The target is a type II toxin-antitoxin system RelE/ParE family toxin from Mogibacterium: MRQYRIYITEQAEGHLSSIKNYYIEQLNSPEMAINTLRLLRSGIKKLEFMPYRIKRIDEMPWRELGYRKLKINNYYIYYWINDKKSEVYVIAIIYTKMDQKGQLSKL

The starting binder is a nanobody (VHH): QLQLVESGGGLVQAGGSMRLSCAASGFSDIVWMGWHRQAPGKQRELVAKIFGDGTYYDDSVKGRFTISRDNTKNTVYLQMNSLKVEDTAVYYCAALVKGTGSAKDYWGQGTQVTVSS

Folding the sequences together gives this model.
């Protein structure tokens, strides 16, 4: 069907790097880092199709800005859709137990 | 050369008006542009944004501030009317710019707006 092109922001790539480093440095588990990153990137790739299937988030101002979130493992993947250009922008990847509003406000 | 350049800040009397400009020289493929502000001792906050066909305004500025974009000049503006002392802050321009498979936020240096009573 219609395929969206995925763009990952530098800040979201920074989040992926921080997640990787957490598993390596704090948990001493390179295998968990690899598996977690593969799960997250696979979830992101699925946004190529039907990214509107997930409704906008409830939190203001990001609901009005059109942000959506996809849960993969213990992380929320926040993204925005430019429908006219068939594009998806991955904005942030945030551990579910963090203060989501506080983390998004830093972006 | 990729550069966001803010201008138009300064000192203004409460109730007055001011227009900020942000020139995005050398940018192509801008995804969105907007204005943030940071008052002394406070966190930076989103003021207004143009994204796709939409606009966003913080509740504290609705009805007083207007964001607009001149695509021919690649410039975004913030028209600030009915200014209040609590609008005093450094105002930053920001833009998200797409590349090949990636996107990057760019920030200006900031421009000071001081509203005197």
């Amino acid at each position: 069907m219609r395929q969206y092109r995925i763009y990952i922001t530098e800040q979201a790539e920074g989040h992926l790097s921080s997640i990787k480093n957490y598993y390596i440095e704090q948990l001493n588990s390179p295998e968990m880092a690899i598996n977690t990153l593969r799960l997250l990137r696979s979830g992101i790739k699925k946004l190529e199709f039907m990214p509107y299937r997930i409704k906008r988030i409830d939190e203001m101002p990001w609901r009005e800005l059109g942000y959506r979130k996809l849960k993969i493992n213990n992380y929320y993947i926040y993204y925005w859709i430019n429908d006219k250009k068939s594009e998806v922008y991955v904005i942030a990847i945030i551990y579910t137990k963090m203060d989501q509003k506080g983390q998004l406000s830093k972006l | 050369q990729l550069q966001l350049v803010e201008s138009g800040g300064g000192l203004v009397q409460a109730g007055g008006s001011m227009r900020l400009s942000c020139a995005a020289s050398g940018f192509s493929d801008i995804v969105w542009m907007g204005w943030h502000r940071q008052a002394p001792g406070k966190q930076r906050e989103l003021v207004a944004k143009i994204f796709g066909d939409g606009t966003y305004y913080d509740d504290s500025v609705k009805g007083r501030f207007t964001i607009s974009r001149d695509n021919t000049k690649n410039t975004v503006y913030l028209q600030m009317n009915s200014l209040k002392v609590e609008d005093t802050a450094v105002y930053y321009c920001a833009a998200l710019v797409k590349g090949t498979g990636s996107a990057k936020d760019y920030w200006g240096q900031g421009t000071q707006v001081t509203v005197s009573s």

Residues are numbered sequentially along each chain, not by an antibody scheme. Every structure and outcome here is computed, and nothing has been measured.

The target site includes a sheet bearing Y7, W80, E87, Y89 and I91, flanked by T9, E10 and Q11, the lysines K84 and K85, and a helical patch of P61, E64 and L65. The starting nanobody rests CDR1 on the sheet, brings CDR2 against the helical patch and runs CDR3 along target residues 7 to 10.

Trial 1 applies Y56G+T100S+S102W. Binder Y56 lies against target P61, E64 and L65, while T100 and S102 only graze the target. The combination is predicted to boost binding and becomes the current lead. The new residues make little contact. CDR3 loses its backbone hydrogen bonds to target I8, but framework H36 and Q43 now bond to the backbone of target L107 and G102. Removing the tyrosine may let the nanobody settle toward this C-terminal tail.

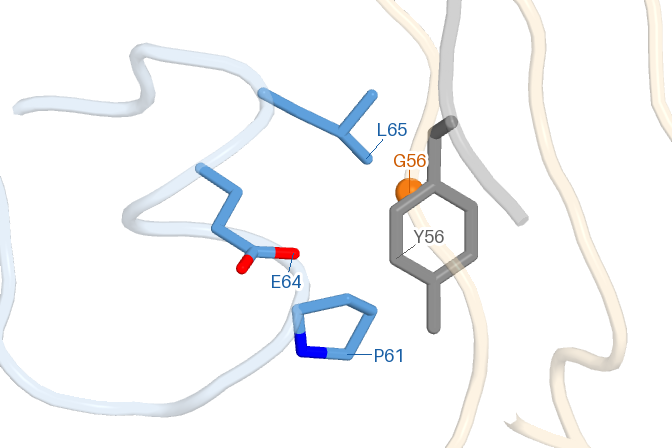
Y56G beside target P61, E64 and L65, with the old side chain gray, the new residue orange and target residues blue. These views use one predicted model apiece and draw its polar contacts as dashes; the text counts only contacts that most of the models share.

Trial 2 tests D29Y+L96M+A103H. Binder D29 forms a salt bridge with target K85. Binder L96 and A103 both contact target T9 and Y89, with the alanine also meeting Y7 and E10. The calculation strongly disfavors the variant. No reliable pose emerges, so crowding by the histidine is only a guess.

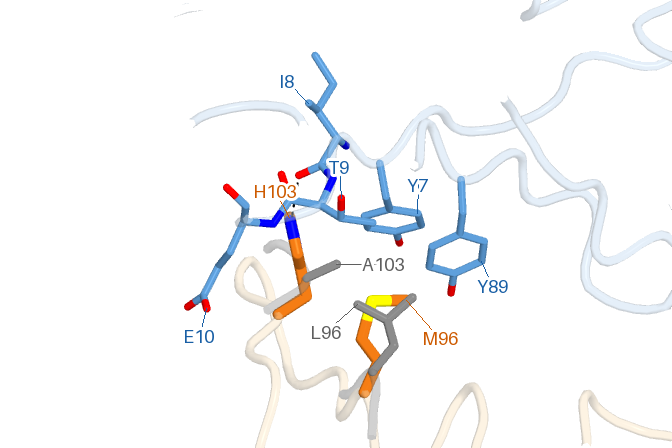
A103H and L96M near target Y7, I8, T9, E10 and Y89.

Trial 3, G56D+Y57K, changes two CDR2 residues that brush the target around P61. It is predicted to diminish binding. Neither new residue holds a contact, and salt bridges to target E64 and K85 disappear. Aspartate may be unwelcome near the acidic E64.

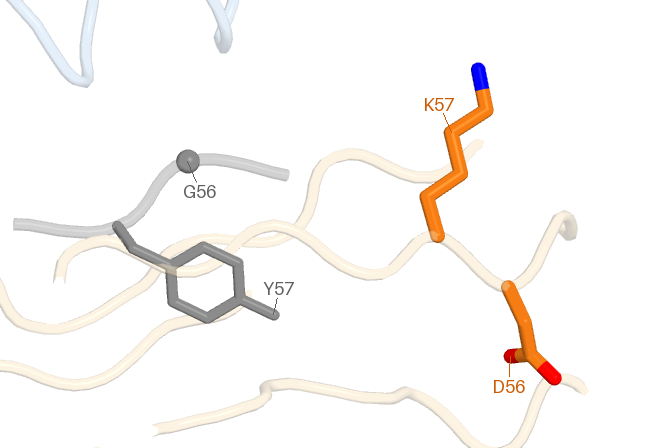
G56D and Y57K, with the old binder overlaid on the new pose and no target residue close enough to draw.

Trial 4 makes G56Y+L96Y+D105E. Binder G56 skims the helical patch, L96 meets target T9 and Y89, and binder D105 rests on target Q11. Predicted binding diminishes sharply. The pose shifts as Y56 regains its packing, the bonds to target I8 return, and binder H36 and Q43 lose their bonds to target L107 and G102. This reversal of trial 1 suggests that position 56 influences how the whole nanobody sits.

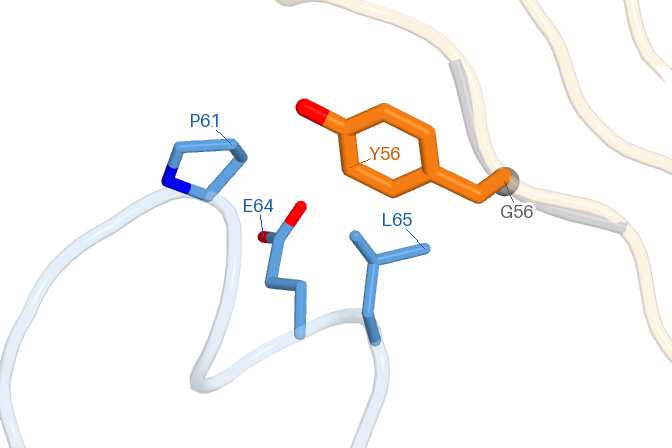
G56Y by target P61, E64 and L65, with the old binder overlaid on the new pose.

Trial 5, D29S+G56F+A103I, replaces the partner of target K85, the glycine by the helical patch and the alanine against target Y7, T9 and Y89. The calculation strongly disfavors it. The binder cannot be placed with confidence, though added bulk at 56 or 103 is a plausible cause.

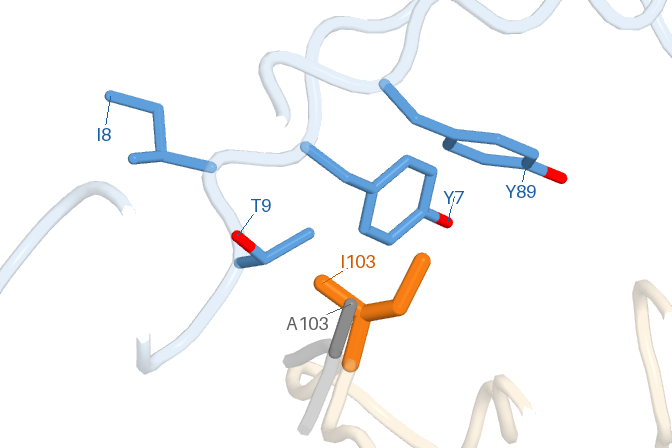
A103I beside target Y7, I8, T9 and Y89.

Trial 6 introduces V31A+K98L+G99L. Binder V31 contacts target W80 and Y89. Binder K98 lies along target Y7 and Y89 and pairs with E87, while binder G99 grazes that same Y7. The mutations are predicted to diminish binding greatly. A31 no longer reaches target W80, and L98 keeps the tyrosine contacts but cannot form the salt bridge. Either loss could matter.

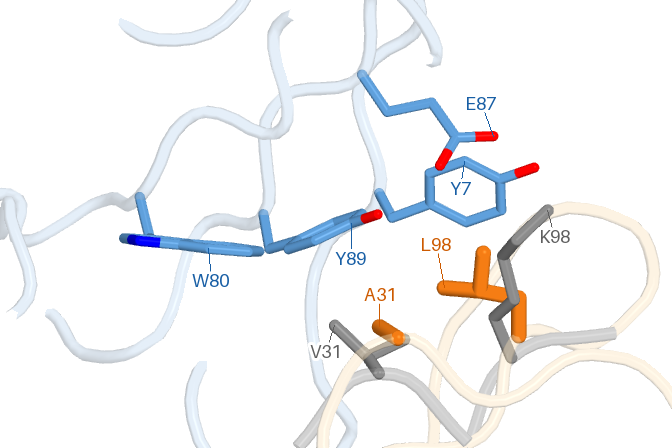
K98L and V31A with target Y7, W80, E87 and Y89.

In trial 7, D58E+L96Y+S100L, the leucine being replaced sits on target T9 and Y89, and the other two residues lightly touch target P61 and R5. The set is heavily disfavored by the calculation. Y96 keeps the leucine's partners, but binder V31 leaves target W80 and binder K49 loses its hydrogen bond to target Y67. The larger ring may disturb the fit elsewhere.

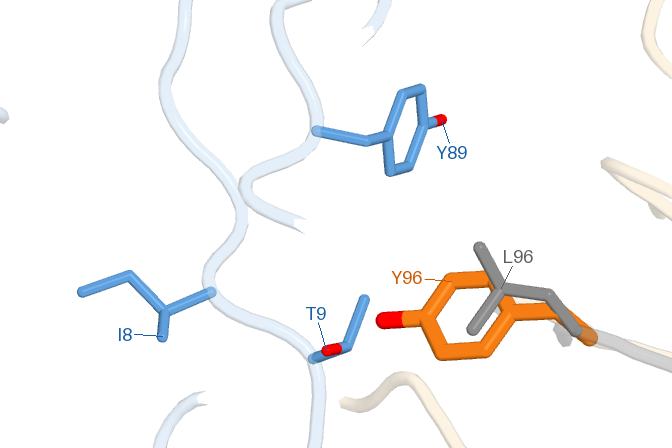
L96Y near target I8, T9 and Y89.

Trial 8 tests D29N+Y57F+D105Y, at residues that respectively pair with target K85, brush P61 and lean on Q11. Binding is predicted to diminish markedly. Y105 still meets target Q11, but neutral N29 loses the salt bridge, and framework R44 loses its bond to the backbone of target K106. Several modest losses may be adding up.

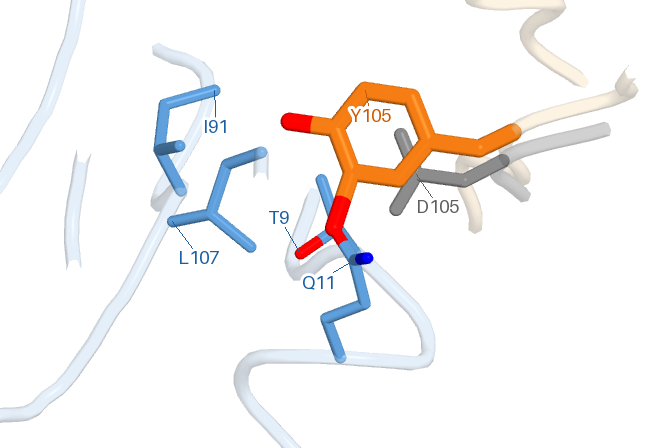
D105Y among target T9, Q11, I91 and L107.

Trial 9 makes F51R+K98R+S100T. Binder F51 rests on target Y67 and W80, binder K98 pairs with target E87, and S100 hardly reaches the target. Predicted binding is about unchanged, so the current lead stays. R98 preserves the salt bridge, while R51 contacts target W80 and L65 and bonds to the latter's backbone. Arginine's long stem can apparently stand in for some hydrophobic packing.

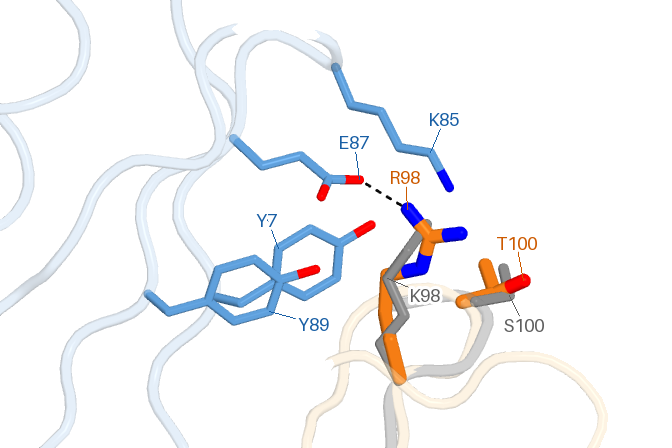
K98R and S100T with target Y7, K85, E87 and Y89.

Trial 10, F51W+S100T+W102F, changes the phenylalanine on target Y67 and W80, plus two residues that skim target R5 and Y7. The calculation strongly disfavors it. W51 trades target Y67 for L65, and framework L46 loses a hydrogen bond to target S105. Since flexible arginine was tolerated, the rigid breadth of tryptophan may be the difficulty.

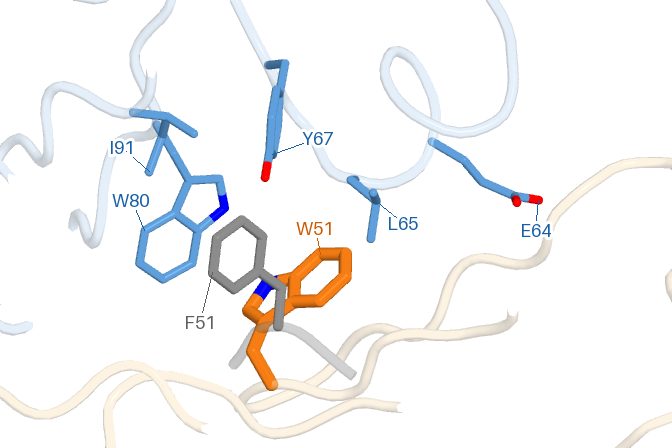
F51W amid target E64, L65, Y67, W80 and I91.

Trial 11 applies K49V+K104Y. Binder K49 contacts target L65 and hydrogen-bonds to Y67 and the L107 backbone, while binder K104 lies against target E10. The pair is predicted to diminish binding severely. There is no trustworthy pose to inspect, but a valine side chain cannot supply the hydrogen bonds of K49, which may contribute.

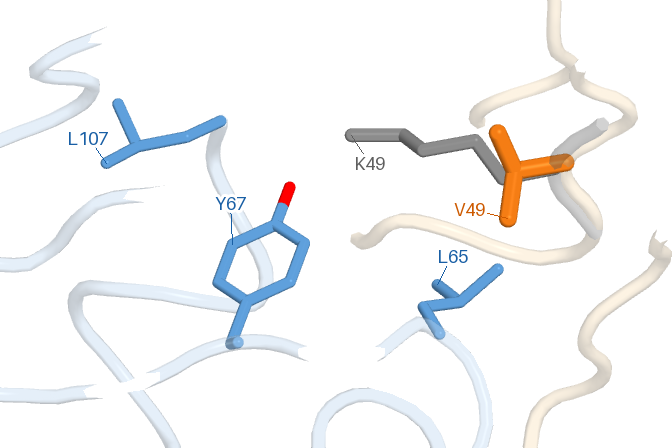
K49V, overlaid on the earlier design's pose, by target L65, Y67 and L107.

Trial 12 is G52N+K98R+K104T. Binder G52 has no lasting contact, and the lysines meet target E87 and E10, respectively. The variant is disfavored by the calculation. R98 and T104 keep those partners, although R98 slips off target Y89, and N52 stays unengaged. K98R was tolerated in trial 9, and the contacts offer no clear explanation.

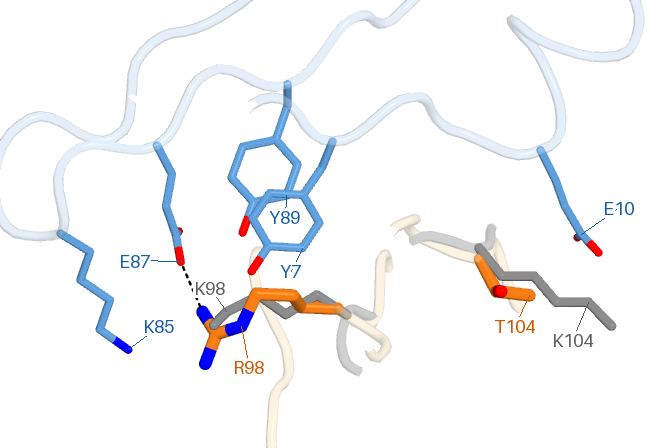
K98R and K104T with target Y7, E10, K85, E87 and Y89.

Trial 13 tests F51L+L96M. The phenylalanine sits on target Y67 and W80, and the leucine on target T9 and Y89. The pair is predicted to boost binding, and both mutations join the current lead. L51 touches target L65, Y67 and W80 together, whereas M96 keeps only target T9. Leucine may fit this hydrophobic patch better, though neither mutation is tested alone. Binder D29 loses its salt bridge to target K85, which therefore looks dispensable.

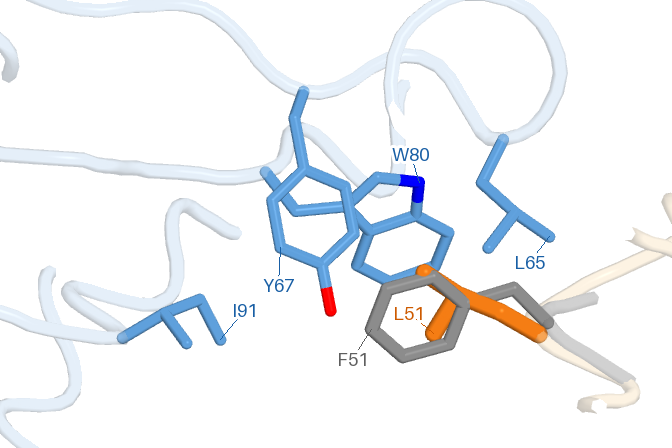
F51L against target L65, Y67, W80 and I91.

Trial 14 introduces D53Y+W102G+D105E. Binder D53 forms a salt bridge with target K84, and the other two residues graze target Y7 and Q11. Predicted binding holds roughly level, and the mutations are not kept. Y53 lies against target K84 and hydrogen-bonds to it, perhaps compensating for the charge pair. The binder's tryptophan at 102 seems to add little.

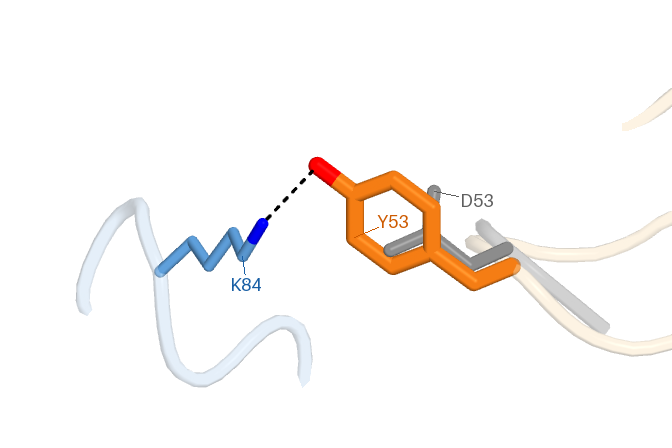
D53Y beside target K84.

Trial 15, V31L+Y57A, alters the valine on target W80 and Y89 and a tyrosine at the edge of target P61. The calculation has no real preference, so the current lead stands. L31 keeps both aromatic partners, suggesting room for a slightly larger aliphatic side chain.

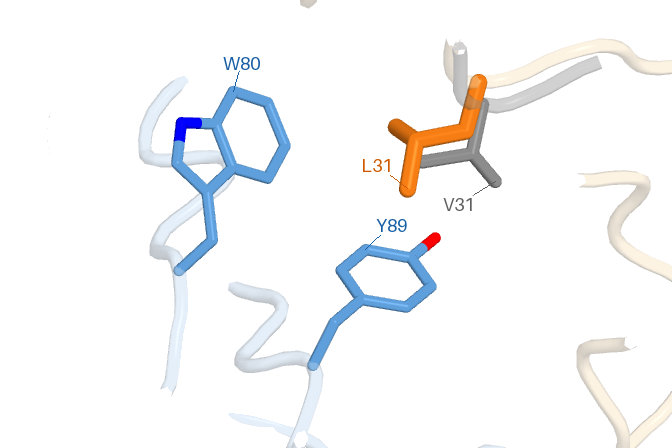
V31L with target W80 and Y89.

Trial 16 makes D53G+G99L+S100R, replacing the partner of target K84 and two residues that brush target Y7 and R5. Predicted binding is much the same, and nothing is carried forward. G53 gives up the salt bridge, while binder W102 gains contact with target E10. The bridge may be worth little, as is common when water competes for the charges.

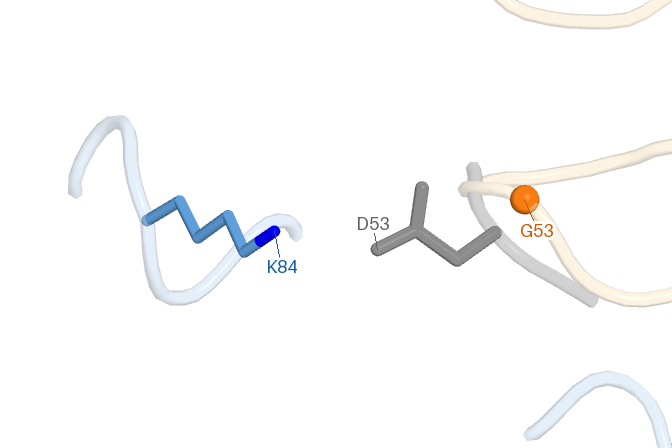
D53G near target K84.

Trial 17 applies G56M+D105T. The glycine only skims target P61 and L65, as the aspartate does target Q11. The pair is strongly disfavored by the calculation. M56 presses on the helical patch, the bonds to target I8 return, and binder H36 releases target S105 and L107. As in trial 4, local packing seems to come at the tail's expense.

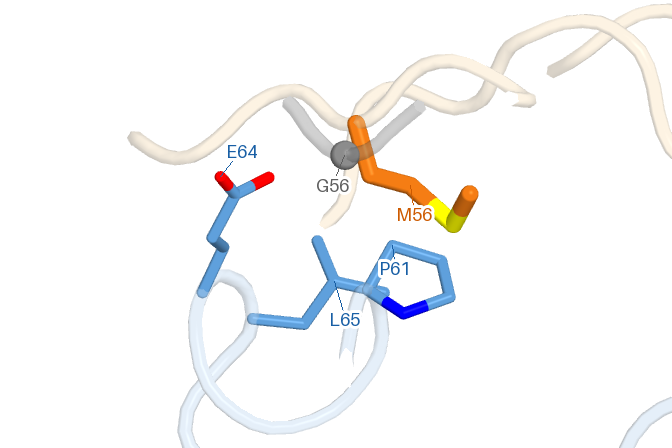
G56M by target P61, E64 and L65.

Trial 18, T55K+G56V, changes neighbors in faint contact with the target's helical patch. It is predicted to diminish binding greatly. K55 finds no stable partner, and V56 rests on target P61 and L65. The bonds to target I8 again return, while binder H36 and L46 lose bonds to target S105. Even valine may be enough to displace the framework.

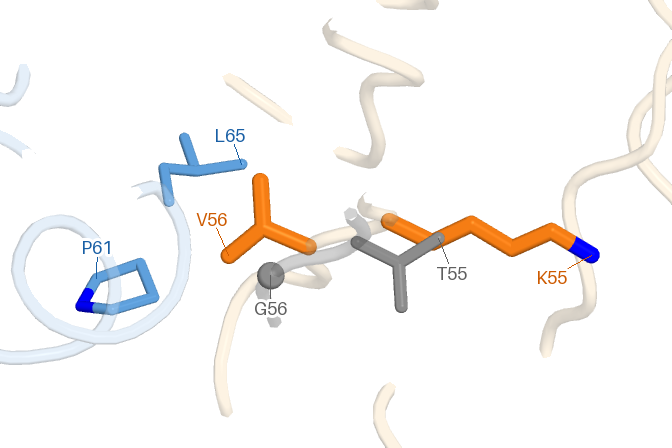
G56V and T55K near target P61 and L65.

Trial 19 tests M96Y+D105Q. The methionine contacts target T9, and the aspartate grazes target Q11. The calculation disfavors the variant. Y96 retains the contact with target T9, but binder A103 loses it, and new packing by binder W32 on target Y89 and I91 apparently does not compensate. Tyrosine at 96 may again be unsettling other contacts.

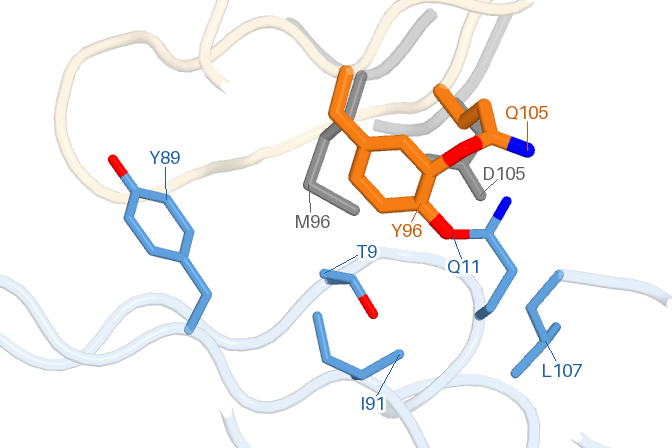
M96Y and D105Q with target T9, Q11, Y89, I91 and L107.

The best design overall comes from trial 13, carries F51L+Y56G+L96M+T100S+S102W, and is favored over the start with a confidently predicted interface: QLQLVESGGGLVQAGGSMRLSCAASGFSDIVWMGWHRQAPGKQRELVAKILGDGTGYDDSVKGRFTISRDNTKNTVYLQMNSLKVEDTAVYYCAAMVKGSGWAKDYWGQGTQVTVSS

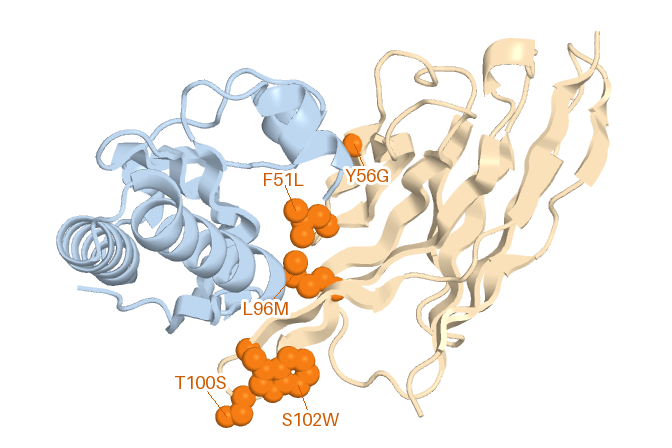
The final complex, with the target pale blue, the binder pale orange and side chains that differ from the start as orange spheres.

The predictions favor a binder that covers the target's aromatic surface while holding its C-terminal tail, though every lesson about a single position is inferred from grouped mutations. Binder H36, Q43, R44 and L46 hydrogen-bond to that tail, and K49 links it to target Y67. An aliphatic valine or leucine at binder position 31 suits target W80 and Y89, and leucine at 51 suits target L65, Y67 and W80. In CDR3, the favored pattern is methionine or leucine at 96 against target T9, a long positive side chain at 98 for target Y7 and E87, a small alanine at 103 against target T9 and Y89, and lysine at 104 beside target E10. Binder positions 53 and 102 appear more forgiving.

The predictions also favor glycine at binder position 56, since every variant that replaces it fares worse. They argue against tryptophan at 51, tyrosine at 96, bulk at 103 and hydrophobic replacements for K49 or K98. Against this target, extra local packing is expected to be a poor trade if it loosens the framework's hold on the tail.